Biochemist: The target is an E3 ubiquitin-protein ligase: MGNAEECPVCLDLIKNKKTLRCHHSFCSKCIDSVFRLKPACPICNTFHGVYRGTQPEGSMAVTRSHQSLPGYEHCGSIVIDYVFASGVQGEEHPNPGKQYRGTARTAYLPDCPEGEKVLKLLKKAFNQRLIFTIGQSATTGLNNVITWNDIHHKTSMKGGPQCFGYPDPGYLTRVQEELRLKGITEDL

The starting minibinder is: MTYEEAKEIVDRFGEYFVKHGIEGLKEVLARIRKMAEANPDQKEEYEDLLIRLDQDIDQIIKFQ

Predicted structure:
């Protein structure tokens, strides 16, 4: 309250104010020091660190096509090619030292402003190692496999939601929500 | 089932899923696994199909 906000860390007037997504404010230097120890708001414990996944080394190539997706007939399509070579698991994976087999997958977005927004967010997620992981299949028990993480992809151009394809008018909104839950937003 | 038939099912996994459900996909997965073991000359090709189909099945279960 009041015009002179006190920093909850140092108990002095806030200098170089930093306001977190949880709406709590601190001196920039104070919150930086807190985050070096634990990347969470000291008042409400909300996580503010960079979320990184366990995706293996790979590439994300983007191309464009004139072929439209159902529901987006006014524009072409963005084609994303994820490629992972075979490799050896690291300490962050379930079975360090064990091999895993590479894979390649293709996904589709409409080449429109909202599709471009999602593409930028997926690039950030890929760089943070959040698109895939290495684990055990929930269905088959197959071990040491590259699997999709929690971010939904359209891997078919058509056939609707059941086929992971288009049309699916809510998809671009839903995938942005999935990305936001991982801390991936259109920030600076 | 031939490699070409397996590849067609995996390439069009969604159409197969609509017709045969999740249990049908699991049966195809099991058949591809057996084919990989039985065909050492084509083991890599079958294993690639196996991984792709497993990824799609896992996505269905994870995001239902």

Structural biologist: Every structure and change in binding here is a prediction, not a measurement.

Biochemist: The first mutant changes the binder's D to E at position 58 and Q to E at position 59. D58 hydrogen-bonds to the backbone of target A138, and Q59 rests against target W148 and F164. Does this undermine the starting design?

Structural biologist: Yes, predicted binding weakens, and no reliable complex emerges. Burying a charge beside aromatic rings could be costly, but either mutation may be responsible.

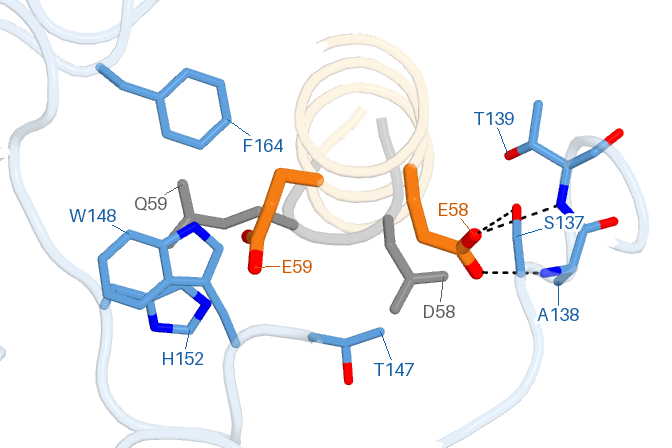
D to E at binder position 58 and Q to E at 59 near target A138, W148 and F164, with old side chains gray, new ones orange and target residues blue. Only one of the repeated predictions is pictured each time, with dashes for its possible hydrogen bonds; the text follows the consensus of the predictions, so the two can differ.

Biochemist: Is the binder improved by R to P at position 33 and F to I at position 63? R33 grazes target T140 and L142, while F63 lies against target H152.

Structural biologist: It appears not; predicted binding worsens, and the binder's placement is uncertain. Proline may disrupt helix 3, though it isn't tested alone.

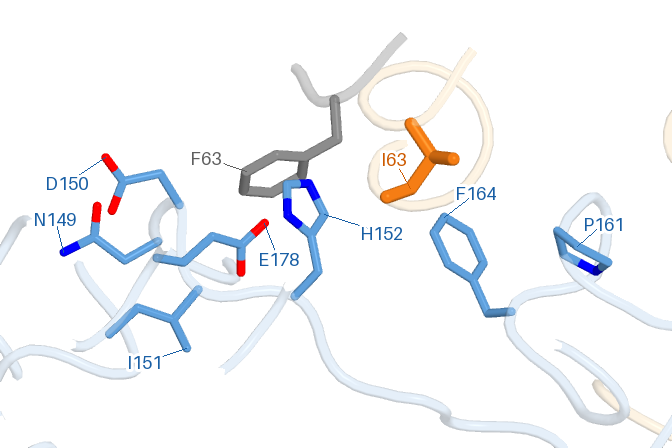
F to I at binder position 63, near target H152.

Biochemist: Take G to K at position 14 and Q to S at position 59. G14 brushes target C163, and Q59 meets target W148 and F164. Does this mutant outperform the starting design?

Structural biologist: No, it is predicted to underperform, without a trustworthy structure. Lysine might crowd the space glycine leaves, or serine might cover the rings poorly.

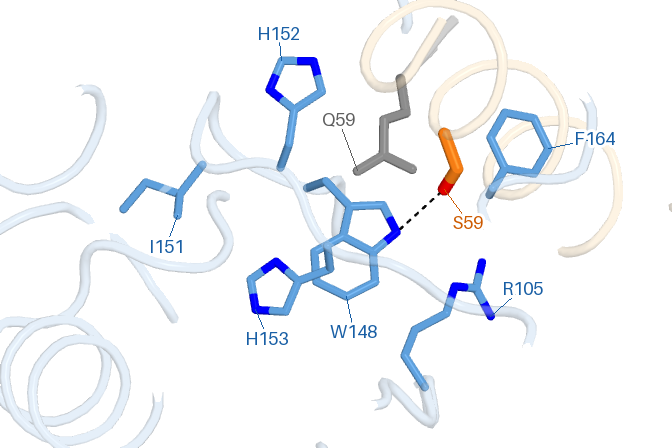
Q to S at binder position 59, near target W148 and F164.

Biochemist: Is binding preserved with F to W at position 13 and K to T at position 62? F13 contacts target F164, and K62 hydrogen-bonds to the backbone of target W148.

Structural biologist: No, predicted binding falls sharply. With no dependable model, I can't separate the bulkier ring from the lost lysine.

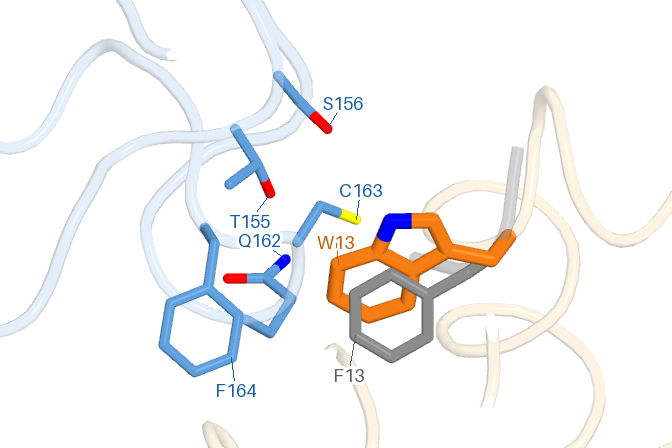
F to W at binder position 13, near target T155 and F164.

Biochemist: Does F to Q at position 63 enhance binding? That replaces the ring against target H152.

Structural biologist: No, predicted binding is about the same. Q63 settles against target F164 instead, suggesting that an aromatic ring is dispensable here.

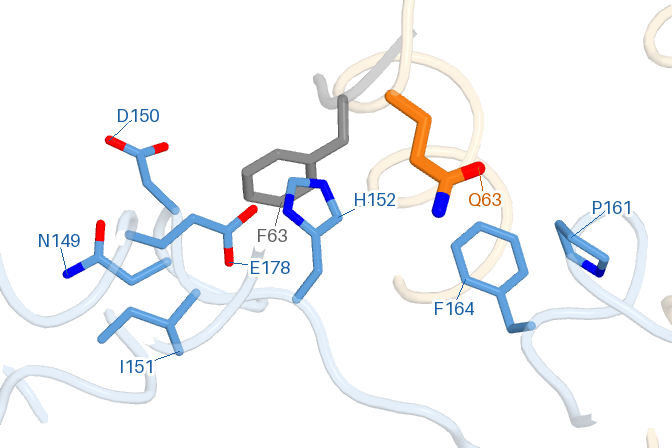
F to Q at binder position 63, near target H152 and F164.

Biochemist: What about D to N at position 58, where aspartate bonds to the backbone of target A138? Does that undermine the design?

Structural biologist: No, it builds on it in the predictions, becoming the best design so far. N58 hydrogen-bonds to target S137 and T139, and binder K62 gains a salt bridge with target D150. A neutral amide that both donates and accepts hydrogen bonds probably suits this hydroxyl-rich loop.

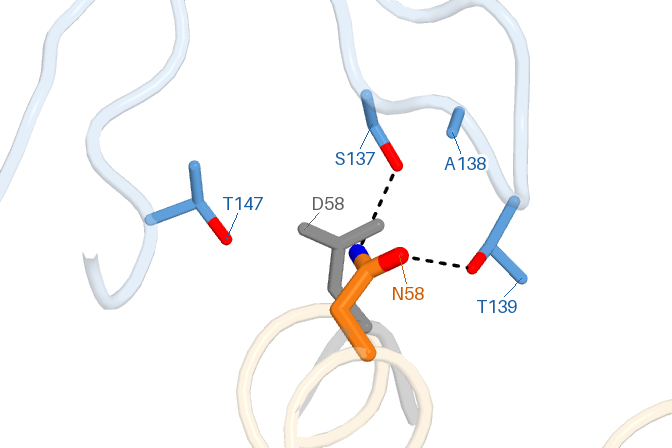
D to N at binder position 58, near target S137, A138 and T139.

Biochemist: Keeping N58, is the binder improved by F to Y at position 13 and E to D at position 44? F13 leans on target F164, and E44 on target R101.

Structural biologist: It appears so; predicted binding improves, and both mutations carry forward. Y13 retains F164 and hydrogen-bonds to target T155, while D44 makes a salt bridge and a backbone hydrogen bond with R101. Binder D56 also gains a hydrogen bond to target W148. Either mutation could account for the gain.

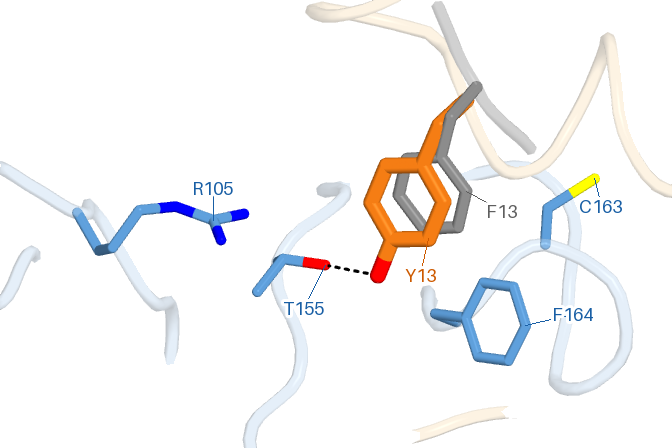
F to Y at binder position 13, near target T155 and F164.

Biochemist: Now Y to F at position 13 and F to Y at position 63. Y13 engages target T155 and F164, and F63 sits against target D150 and H152. Does this beat the best design so far?

Structural biologist: No, computed binding is weaker. Y63 contacts H152 and F164, while F13 keeps F164 but cannot bond to T155. That hints that the hydroxyl at 13 helps, though Y63 could also hurt.

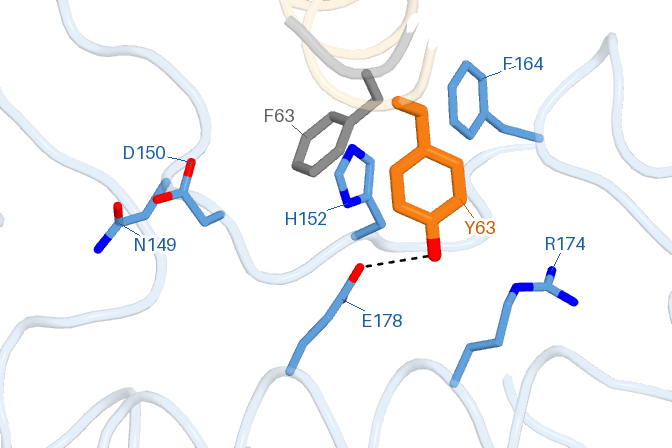
F to Y at binder position 63, near target D150, H152 and F164.

Biochemist: Is binding preserved with D to E at position 44 and N to Q at position 58? D44 pairs with target R101, and N58 bonds to target S137, A138 and T139.

Structural biologist: No, it's predicted to drop. E44 merely rests on R101, and Q58 keeps only its S137 bond. Glutamine may be too long for the loop, but the mutations aren't separated.

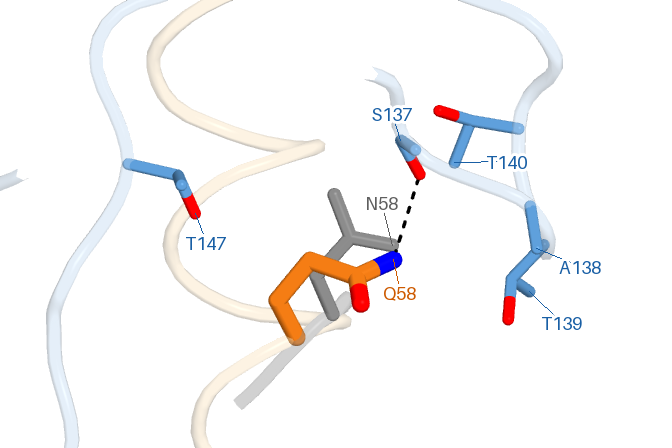
N to Q at binder position 58, near target S137, A138 and T139.

Biochemist: Do D to N at position 54 and N to Y at position 58 enhance binding? Both original residues hydrogen-bond to target S137, with N58 also holding A138 and T139.

Structural biologist: No, they reduce predicted binding. N54 shifts to target T140 and L142, and Y58 only skims target T147 and W148. Losing the original hydrogen bonds to the loop is a plausible cause.

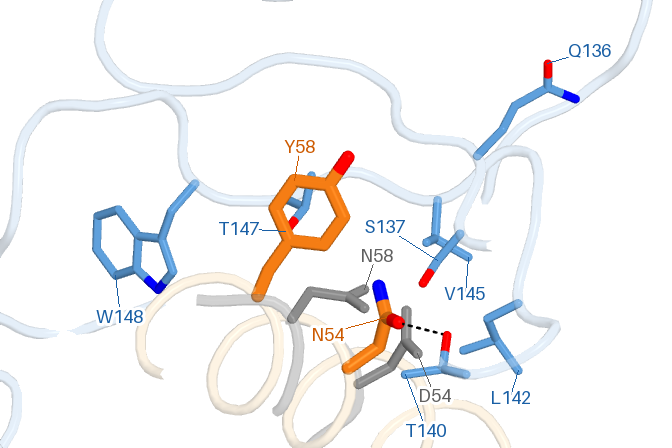
D to N at binder position 54 and N to Y at 58, near target S137, T140 and W148.

Biochemist: Does D to H at position 54 alone, replacing the aspartate bonded to target S137, undermine the best design so far?

Structural biologist: Yes, modelled binding weakens. H54 bonds to target T140 and lies against L142 and V145, but the S137 bond disappears, as does binder D56's bond to target W148. The larger ring may shift the helix, outweighing its extra packing.

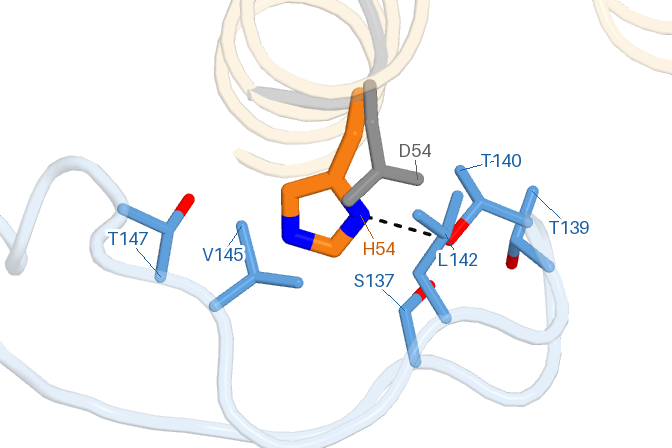
D to H at binder position 54, near target S137, T140, L142 and V145.

Biochemist: Is the binder improved by Q to T at position 55? Q55 hydrogen-bonds to target T103, R105 and the backbone of I146.

Structural biologist: It appears not; predicted binding is far worse. T55 keeps the I146 bond and contacts target T147 and W148, but loses T103 and R105. Threonine seems too short to bridge these strands.

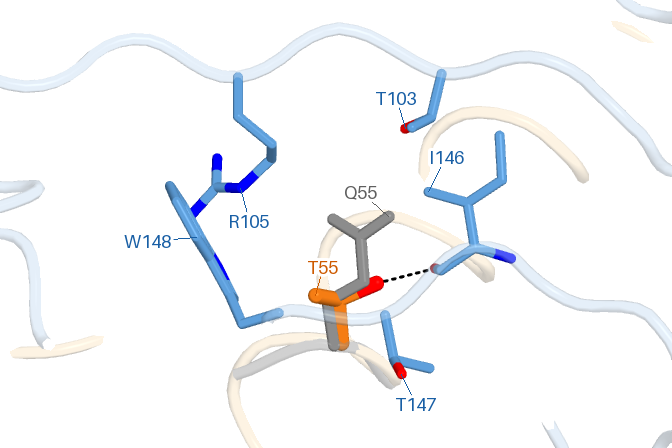
Q to T at binder position 55, near target T103, R105 and I146.

Biochemist: Consider I to Y at position 60 and K to A at position 62. I60 contacts target F164, and K62 now only grazes target N149 and D150. Does this outperform the best design so far?

Structural biologist: No, it underperforms by a wide predicted margin. Y60 still meets F164, and A62 brushes target H152. Binder F17 and V18 lose their contacts with target F164 and Q162, so tyrosine may crowd that patch, although the lysine's removal could matter too.

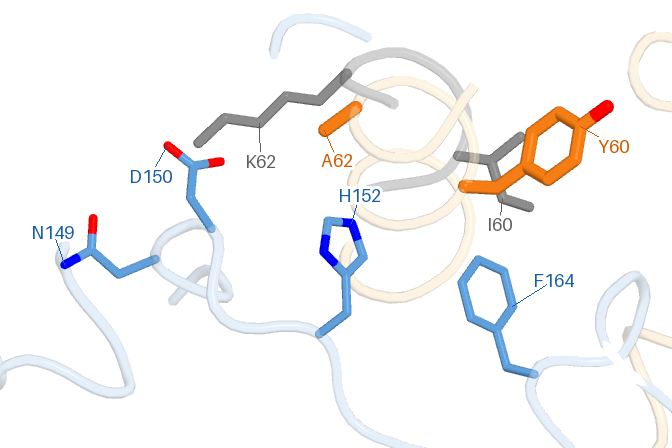
I to Y at binder position 60 and K to A at 62, near target D150, H152 and F164.

Biochemist: Is binding preserved with R to I at position 33 and E to D at position 47? R33 skims target T140 and L142, and E47 forms a salt bridge with target R101.

Structural biologist: Yes, essentially preserved in the predictions, but neither mutation is kept. I33 makes no lasting target contact, and D47 touches R101 without the salt bridge. Binder D44 and D48 may already satisfy that arginine.

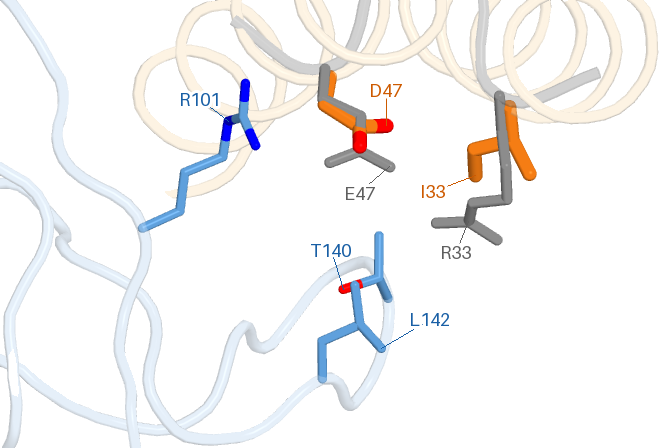
R to I at binder position 33 and E to D at 47, near target R101, T140 and L142.

Biochemist: Does F to L at position 17 enhance binding? F17 rests against target F164.

Structural biologist: No, computed binding hardly changes, so F17 stays. Leucine makes the same contact, suggesting that a nonaromatic hydrophobic side chain suffices.

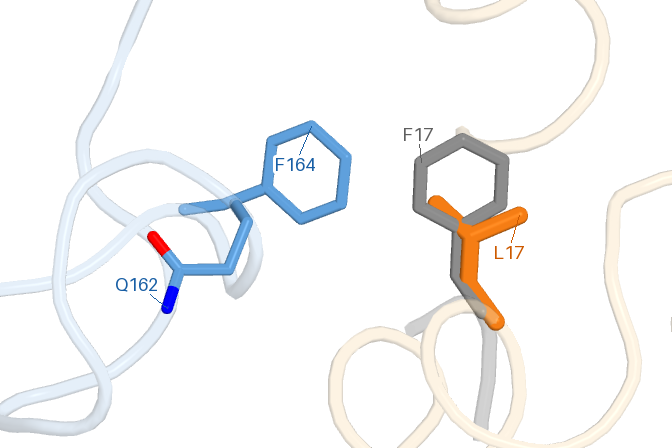
F to L at binder position 17, near target Q162 and F164.

Biochemist: Do D to H at position 54 and Q to D at position 55 undermine the design? D54 bonds to target S137, and Q55 to target T103, R105 and I146.

Structural biologist: Yes, predicted binding drops steeply, and no convincing complex forms. H54 alone costs less, which implicates D55, a shorter side chain lacking glutamine's hydrogen-bond donor.

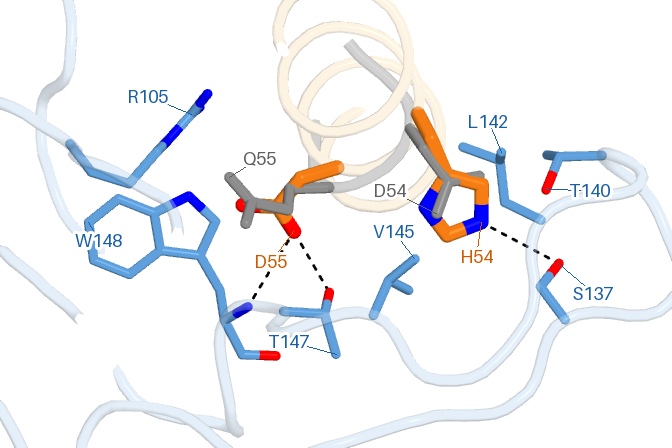
D to H at binder position 54 and Q to D at 55, near target S137, R105 and W148.

Biochemist: Is the binder improved by N to D at position 58 and K to N at position 62? N58 holds target S137, A138 and T139, while K62 lightly touches target N149 and D150.

Structural biologist: It appears not; modelled binding is much weaker. D58 bonds only to T139, and N62 has no stable contact. Undoing the helpful amide probably contributes. K62's faint contacts explain little, although losing a positive charge near D150 might add to the cost.

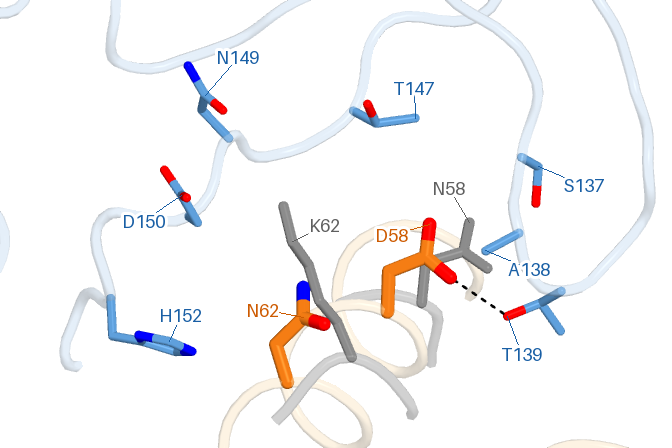
N to D at binder position 58 and K to N at 62, near target S137, T139 and D150.

Biochemist: Take D to E at position 44 and Q to F at position 59. D44 pairs with target R101, and Q59 lies against target W148. Does this outperform the best design so far?

Structural biologist: Yes, it is predicted to bind better, and both mutations are kept. E44 maintains the salt bridge and backbone bond with R101, while F59 nestles against target W148, D150, I151 and H152. Fuller packing by the ring is the likelier explanation, though it isn't tested alone.

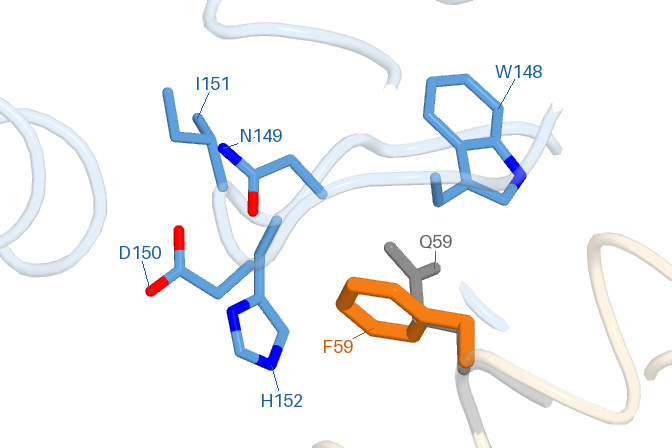
Q to F at binder position 59, near target W148, D150, I151 and H152.

Biochemist: Which design is best overall?

Structural biologist: That last mutant, with a confidently modelled interface and far better predicted binding than the start. It carries Y13, N58 and F59, with position 44 back to glutamate.

Its sequence is: MTYEEAKEIVDRYGEYFVKHGIEGLKEVLARIRKMAEANPDQKEEYEDLLIRLDQDINFIIKFQ

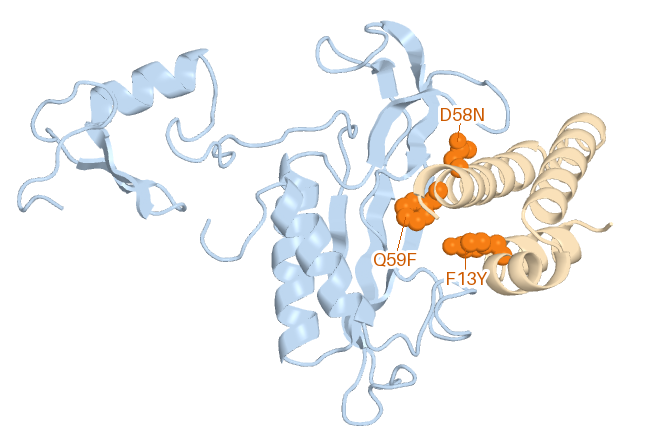
The final complex, with the target pale blue, the binder pale orange and side chains that differ from the start as orange spheres.

Biochemist: What does this target want from a binder?

Structural biologist: The predictions favor precisely sized polar side chains along the binder's helix 4: Q55 bridging target T103, R105 and I146, and D54 and N58 bonding to the target loop from S137 to T139. Acidic binder residues at 44, 47 and 48 meet target R101, while D56 meets R105 and W148.

They also favor hydrophobic cover, with binder F59 against target W148 and H152, and binder Y13, F17 and I60 around target F164. Y13 additionally bonds to target T155. Binder position 17 tolerates leucine, and 63 tolerates glutamine.

They disfavor shortening Q55, putting histidine at 54 or returning to aspartate at 58. On evidence from paired mutations only, I would also avoid enlarging 58 or 60, glutamate or serine at 59, proline in helix 3, and replacing K62.